The target is a bacterial transferase hexapeptide repeat protein from Coprobacillaceae.

Target sequence: MPILKSACGSCEKGVTIGKQCTISGIKNIKIGKNSSIGGRALILCTRAKLIIGNYVMIGPQVSIITGDHKIDTIGKYMVNVSDDEKVPENDLPVVIEDDVWIGANSTILKGVTIGEGSVVAAGSVVTKNVPAYTIVGGVPAKIIKNRFTDDELKKHRKLKNFKN

Starting nanobody (VHH) sequence: QVQLQESGGGLVQPGGSLRLSCAASGSDIERNNVGWYRQAPGKQREPVAISYRIGEEVYAEPVKGRFTISRDNAQNKVYLQMNSLKPEDTAVYYCWLRSTLTTKESWGQGTQVTVSS

Backbone model:
């Protein structure tokens, strides 16, 4: 049994975590059923929660960071700004909803919610929320297209009971 | 169009309790992220409690253990139970909804909570 699954805040049935991941703040992590994290991921979530839904595929070498540094303190080097001087926006949860695929080598930054059914293209840096059922990519990530036409999405959502 | 109406604010002594209520129309809260933000005088609006659609609640550190967010999907309402209130909880409290489909945010007009002896 991988020690990582037993140490996380909540790991549902069917979760897999690849080899050689670096994880800080593992108690802040919830992972839904049948979700996976690829090898060599970097997950820094000591500052705020990482919430991963069901049926999520996180590719290898993905970085997820829920914290930030305050950059606007006049008269101090940023390294000298203490944690208690941070504003709430510096440390915000990352939420990855169900049926999301995050491509390899992508970076997900604090406060981002990646909407249900979305795809993050490999090598992307996601700095803003991603709408449901969209494909985003790039640095910074931008919307590339929708996964489905309106009619296809309608049918897909009516069949939302994908039992497995 | 999503509309959010808060109620339940008021004046309360330190150590007291209040329950805030938010009635939503124009969208189902069950399918969206919902929560409460607050803004004290001279400060920026900050998150207090967020109920994510995927079934997780997240609380700001100063309110953990004292505040509880909940939903009533049948009545399309969101609540904030506020216990052990302190003077530093004094703020205007805003109901918040974020669409999971579009990421657009909706806000109520706010309800004043004042904790003073």
């Amino acid at each position: 049994m991988p020690i990582l699954k037993s140490a996380c805040g909540s790991c549902e049935k069917g979760v897999t975590i690849g080899k050689q991941c670096t994880i800080s703040g593992i108690k802040n992590i919830k992972i839904g059923k049948n979700s996976s994290i690829g090898g060599r991921a970097l997950i820094l979530c000591t500052r705020a929660k990482l919430i991963i839904g069901n049926y999520v595929m996180i590719g290898p070498q993905v970085s997820i960071i829920t914290g930030d540094h305050k950059i606007d303190t006049i008269g101090k080097y940023m390294v000298n700004v203490s944690d208690d001087e941070k504003v709430p926006e510096n440390d915000l949860p990352v939420v990855i909803e169900d049926d999301v695929w995050i491509g390899a080598n992508s970076t997900i930054l604090k406060g981002v919610t990646i909407g249900e059914g979305s795809v993050v293209a490999a090598g992307s840096v996601v700095t803003k929320n991603v709408p449901a059922y969209t494909i985003v990519g790039g640095v910074p990530a931008k919307i590339i297209k929708n996964r489905f036409t309106d009619d296809e999405l309608k049918k897909h959502r009516k069949l939302k009971n994908f039992k497995n | 169009q999503v509309q959010l109406q808060e109620s339940g604010g008021g004046l309360v002594q330190p150590g007291g309790s209040l329950r805030l209520s938010c009635a939503a129309s124009g969208s189902d809260i069950e399918r969206n992220n919902v929560g409460w933000y607050r803004q004290a005088p001279g400060k920026q609006r900050e998150p207090v409690a967020i109920s994510y659609r995927i079934g997780e609640e997240v609380y700001a550190e100063p309110v953990k253990g004292r505040f509880t967010i909940s939903r009533d999907n049948a009545q399309n309402k969101v609540y904030l139970q506020m216990n052990s209130l302190k003077p530093e909880d004094t703020a205007v409290y805003y109901c918040w909804l974020r669409s999971t489909l579009t990421t657009k945010e909706s806000w109520g007009q706010g309800t004043q909570v004042t904790v003073s002896s």

All structures and binding outcomes here are computer predictions, and none has been measured.

The first candidate combines Gly55Arg in CDR2 with Thr100Ile and Thr103Pro in CDR3, and is predicted to be strongly deleterious. In the starting design, Thr100 shares a backbone hydrogen bond with target Ala132, Thr103 rests against target Asn129 and Pro131, and Gly55 has no stable partner. The variant cannot be placed reliably on the target. Proline may distort CDR3, but the three effects cannot be separated, and the starting sequence remains the working design.

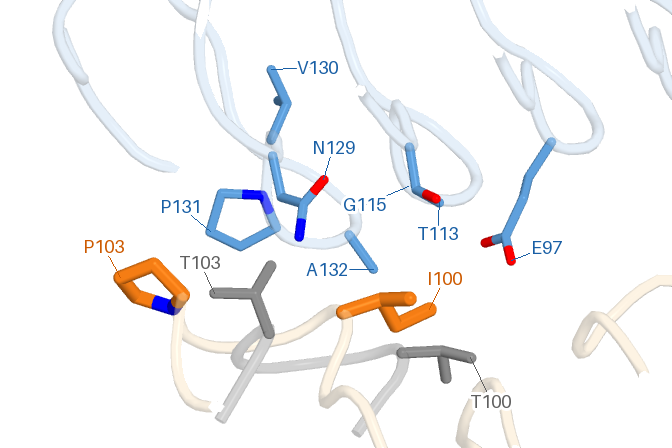
Thr100Ile and Thr103Pro near target Glu97, Asn129, Pro131 and Ala132, with old side chains in gray, new ones in orange and target residues in blue. Only one of the repeated predictions is pictured each time, with dashes for its possible hydrogen bonds; the text counts only contacts that most of the models share.

Tyr52Arg, alone in CDR2, is computed to be highly unfavorable. The tyrosine lies against target Pro93 and Val95, and with arginine no convincing complex emerges. This nonpolar patch probably suits an aromatic ring much better than a flexible, charged side chain.

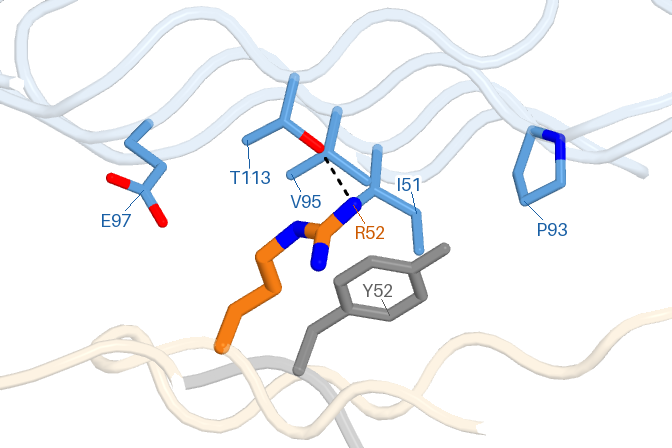
Tyr52Arg beside target Ile51, Pro93 and Val95.

Next come Asn33Ser in CDR1, Val58Arg in CDR2 and Thr100Ser, together predicted to be markedly deleterious. Ser33 gives up faint contacts with target Glu97 and Thr113, while Ser100 keeps the backbone bond to target Ala132. Arg58, replacing a valine that only grazed the surface, meets target Pro93 and hydrogen bonds to the backbone of target Asp91. Elsewhere, binder Arg53 gains packing against target Glu97, and framework Glu46 leaves target Pro88. These mixed changes do not explain so large a drop.

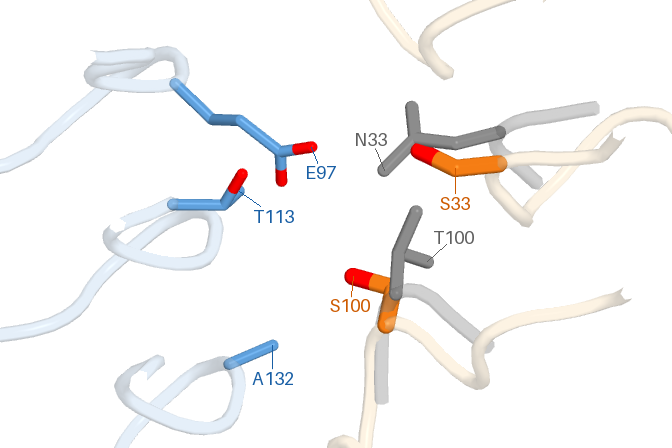
Thr100Ser and Asn33Ser with target Glu97, Thr113 and Ala132.

Pairing Glu56Tyr in CDR2 with Arg98Leu in CDR3 is computed to be unfavorable. Tyr56 still lies against target Lys30 and Ile51, but cannot form the glutamate's salt bridge to that lysine. Leu98 loses the arginine's hydrogen bond to target Thr113 and only brushes the surface. Binder Thr100 gains contact with target Glu97, while binder Arg53 approaches the similarly charged target Arg157. Either the lost polar bonds or this repulsion could contribute.

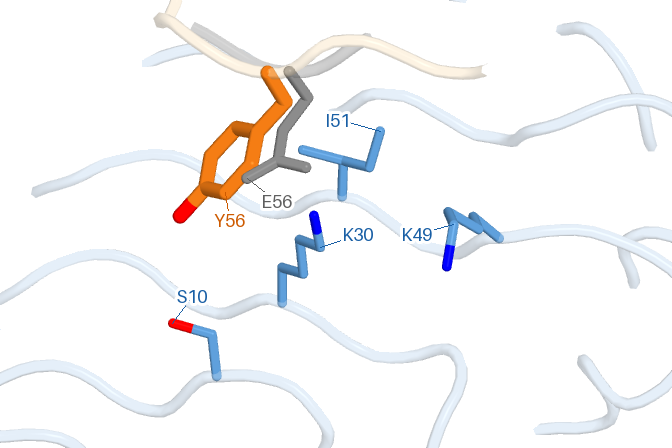
Glu56Tyr among target Lys30, Lys49 and Ile51.

Ile54Thr in CDR2, made with Arg98Tyr, is predicted to be severely deleterious. Ile54 normally nestles among target Ile51, Val95 and Glu97, so threonine brings a smaller, polar group to a largely greasy site. The arginine that bonds to target Thr113 goes too. With no dependable binding geometry, the cost cannot be assigned to either edit.

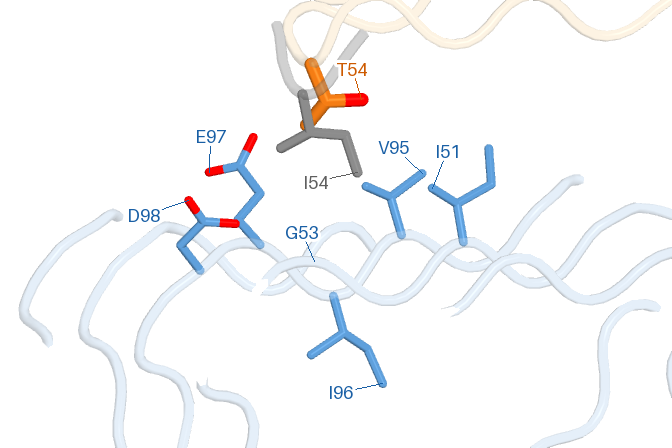
Ile54Thr facing target Ile51, Val95 and Glu97.

A candidate carrying Tyr52Pro and Arg98Lys is computed to be very unfavorable. Proline removes the ring that covers target Pro93 and Val95 and may strain the CDR2 backbone, while lysine may not reproduce arginine's bond to target Thr113. Both are inferences from the old contacts, since the new complex is uncertain.

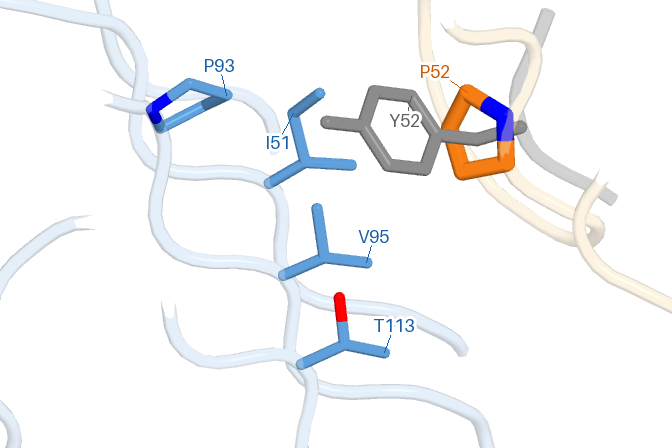
Tyr52Pro alongside target Pro93 and Val95.

Asn33Asp with Ile54Met is predicted to be deleterious. Asp33 puts a negative charge near target Glu97, where the neutral amide made only light contact. Met54 still touches that glutamate but loses the isoleucine's packing against target Ile51 and Val95. Repulsion and poorer shape matching are both plausible, and hydrophobicity alone may not be enough at binder position 54.

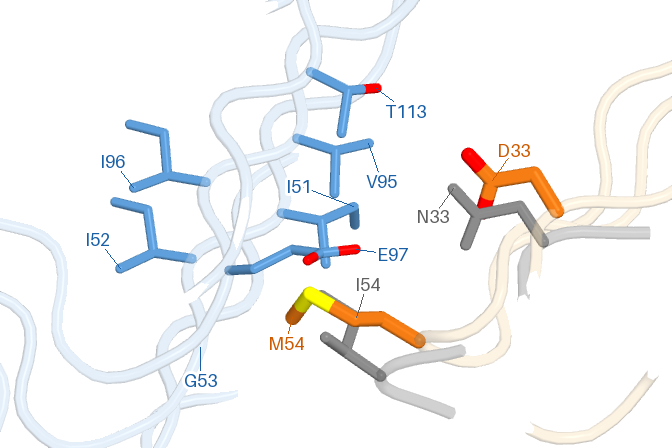
Ile54Met and Asn33Asp with target Ile51, Val95, Glu97 and Thr113.

Together, Asn33Tyr, Glu56Tyr and Arg98His are computed to be strongly unfavorable. They add bulk near target Glu97 and Thr113 and remove the side chains that bond to target Lys30 and Thr113. No trustworthy arrangement of the two proteins results, so what the new rings do is unknown.

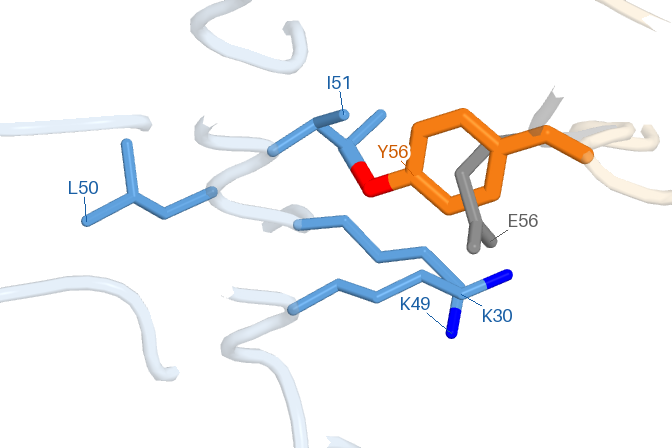
Glu56Tyr near target Lys30, Lys49, Leu50 and Ile51.

The single edit Ile54Ala is predicted to be highly deleterious. A methyl group can hardly fill the space that isoleucine occupies against target Ile51, Val95 and Glu97, and the nanobody no longer docks convincingly. Because nothing else changes, this is good evidence that the modelled interface depends on that side chain.

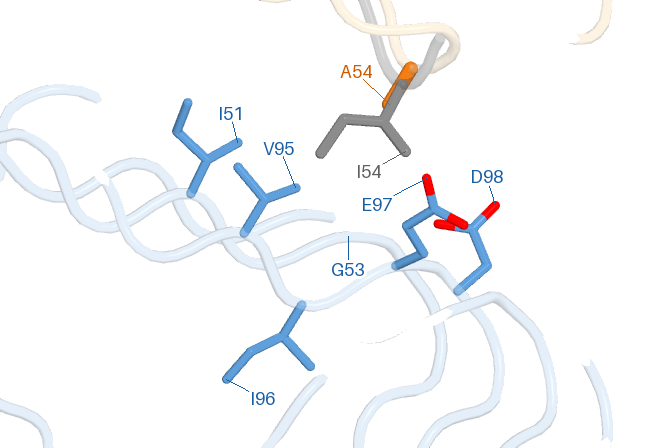
Ile54Ala laid onto the working design's pose, beside target Ile51, Val95 and Glu97.

Arg98Lys by itself is computed to be sharply unfavorable. Lysine keeps the charge but lacks the guanidinium group that hydrogen bonds to target Thr113, and the complex becomes ill defined. The missing bond is unlikely to be the whole story, since the earlier Leu98 candidate docks without it. Perhaps a poorly paired charge costs more here than a neutral side chain.

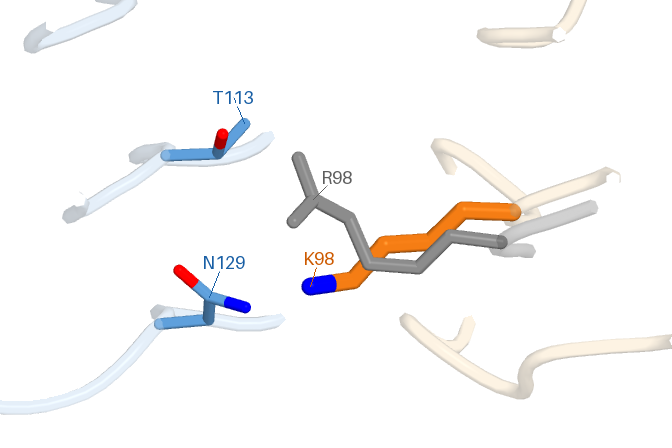
Arg98Lys next to target Thr113 and Asn129.

The combination of Asn33His, Ile54Asn and Glu56Gln is predicted to be strongly deleterious. It places a ring near target Glu97, offers a polar amide to target Ile51 and Val95, and removes the charge that pairs with target Lys30. The new contacts cannot be read reliably. Given the alanine result, losing Ile54 is a likely contributor.

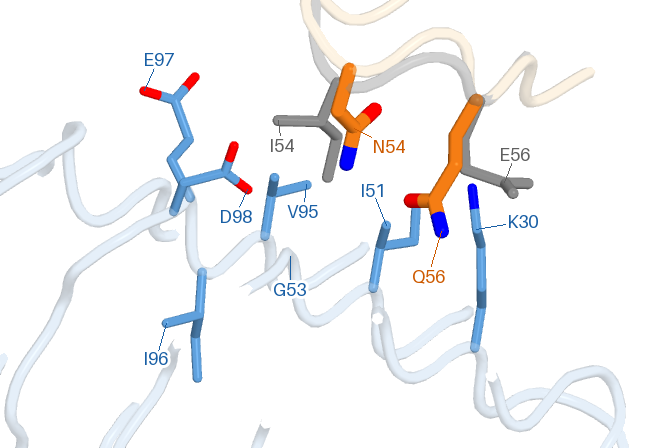
Ile54Asn and Glu56Gln superimposed on the working design's pose, with target Lys30, Ile51, Val95 and Glu97.

Arg98Leu and Leu101Tyr, both in CDR3, are computed to be favorable. Tyr101 preserves the backbone hydrogen bond to target Ala132 and lies against target Ala132 and Tyr133, whereas the leucine leaned on target Arg157. Leu98 again gives up the bond to target Thr113, but binder Thr100 now packs against that residue and target Glu97, and hydrogen bonds to the glutamate. The aromatic ring may seat the loop better, although neither edit is tested alone. Both enter the working design.

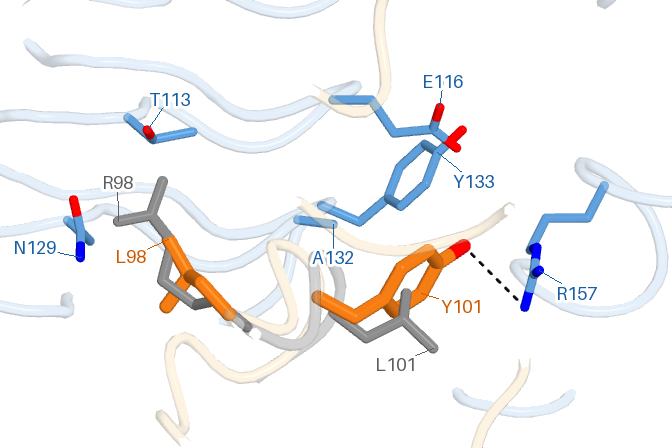
Leu101Tyr and Arg98Leu with target Thr113, Asn129, Ala132, Tyr133 and Arg157.

On this background, Asn32Ser in CDR1, Glu56Tyr, and Glu105Lys in CDR3 are predicted to be beneficial. Tyr56 trades the salt bridge with target Lys30 for packing against target Lys49, while staying on target Ile51. Binder position 32 has no steady partner before or after, and Lys105 gains only a glancing contact with target Asn129. Binder Asn33 now hydrogen bonds to target Thr113 and binder Ile50 meets target Leu92, while binder Glu46 and Tyr52 lose contact with target Pro88 and Ile51, respectively. Since Glu56Tyr also appears in two unfavorable candidates, its value may depend on context, or the gain may come from its companions. All three edits are carried forward.

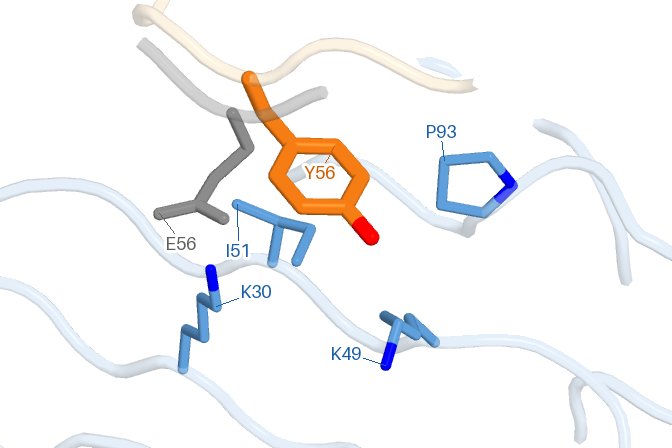
Glu56Tyr with target Lys30, Lys49, Ile51 and Pro93.

Adding Val58Tyr is computed to be favorable. In the working design the valine sits against target Pro93, whereas the longer tyrosine reaches target Leu92, a good nonpolar partner for a ring. Binder Glu46 also regains target Pro88, and binder Tyr101 gains a hydrogen bond to target Arg157, so some of the benefit may come from the whole nanobody settling. The edit is kept.

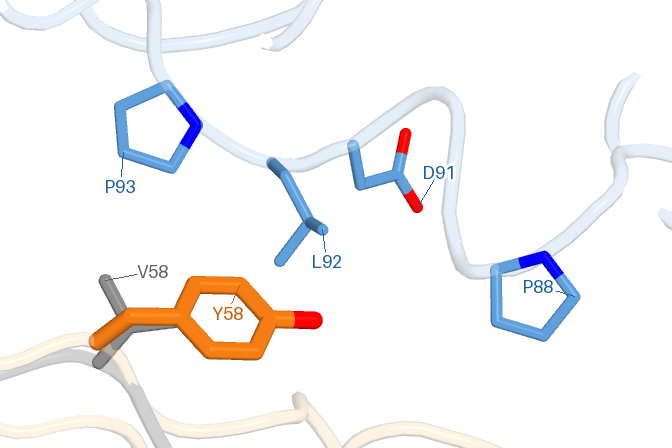
Val58Tyr near target Pro88, Asp91, Leu92 and Pro93.

Tyr56Asn, Thr100Ile and Thr103Ser are jointly predicted to be severely deleterious. Tyr56 by now spans target Lys49, Ile51 and Pro93, of which asparagine retains only Ile51. Ile100 keeps the backbone bond to target Ala132 but has no hydroxyl to offer target Glu97. Ser103 holds target Pro131 while losing target Asn129 and Val130. Each site gives something up, so the cost may be shared, and the working design stays as it is.

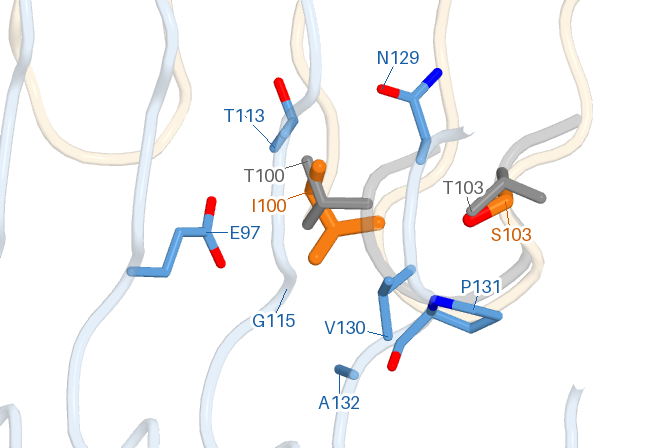
Thr100Ile and Thr103Ser with target Glu97, Asn129, Val130, Pro131 and Ala132.

The best design therefore carries Asn32Ser, Glu56Tyr, Val58Tyr, Arg98Leu, Leu101Tyr and Glu105Lys. Its interface is modelled with confidence, and its predicted binding is far better than that of the start.

Final sequence: QVQLQESGGGLVQPGGSLRLSCAASGSDIERSNVGWYRQAPGKQREPVAISYRIGYEYYAEPVKGRFTISRDNAQNKVYLQMNSLKPEDTAVYYCWLLSTYTTKKSWGQGTQVTVSS

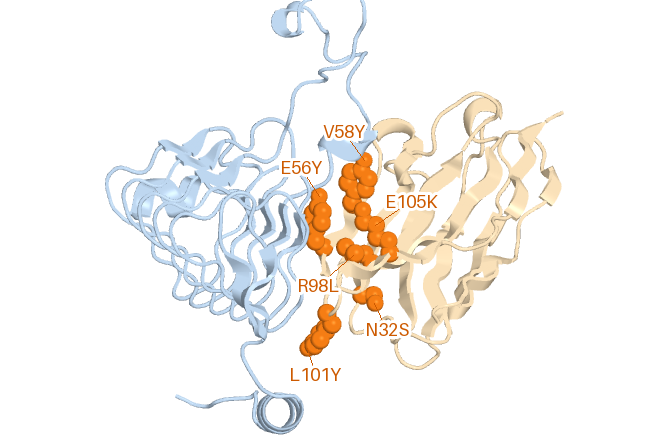
The whole final complex, with the target in pale blue, the binder in pale orange and side chains that differ from the start as orange spheres.

Against this target, the predictions favor a CDR2 that covers the nonpolar surface formed by target Ile51, Leu92, Pro93 and Val95. Single edits give the clearest support to an aromatic ring at binder position 52, isoleucine at 54 and tyrosine at 58. Tyr56 extends that cover, though its contribution is never isolated. Binder Arg53, never edited, supplies salt bridges to target Glu97 and Glu116, and framework Glu46 and Pro47 rest against target Pro88.

In CDR3, the favored arrangement has Thr100 bonding to target Glu97 through its hydroxyl and to target Ala132 through its backbone. Tyr101 lies against target Tyr133 and hydrogen bonds to target Glu116 and Arg157, while Thr103 covers target Asn129 to Pro131. Leucine is acceptable at binder position 98 alongside Tyr101, and in CDR1 a neutral Asn33 suits target Thr113.

The predictions argue most directly against arginine at binder position 52, alanine at 54 and lysine at 98. On the weaker evidence of combined edits, they also discourage polar residues or methionine at 54, a negative charge at 33, and replacing the threonines at 100 and 103.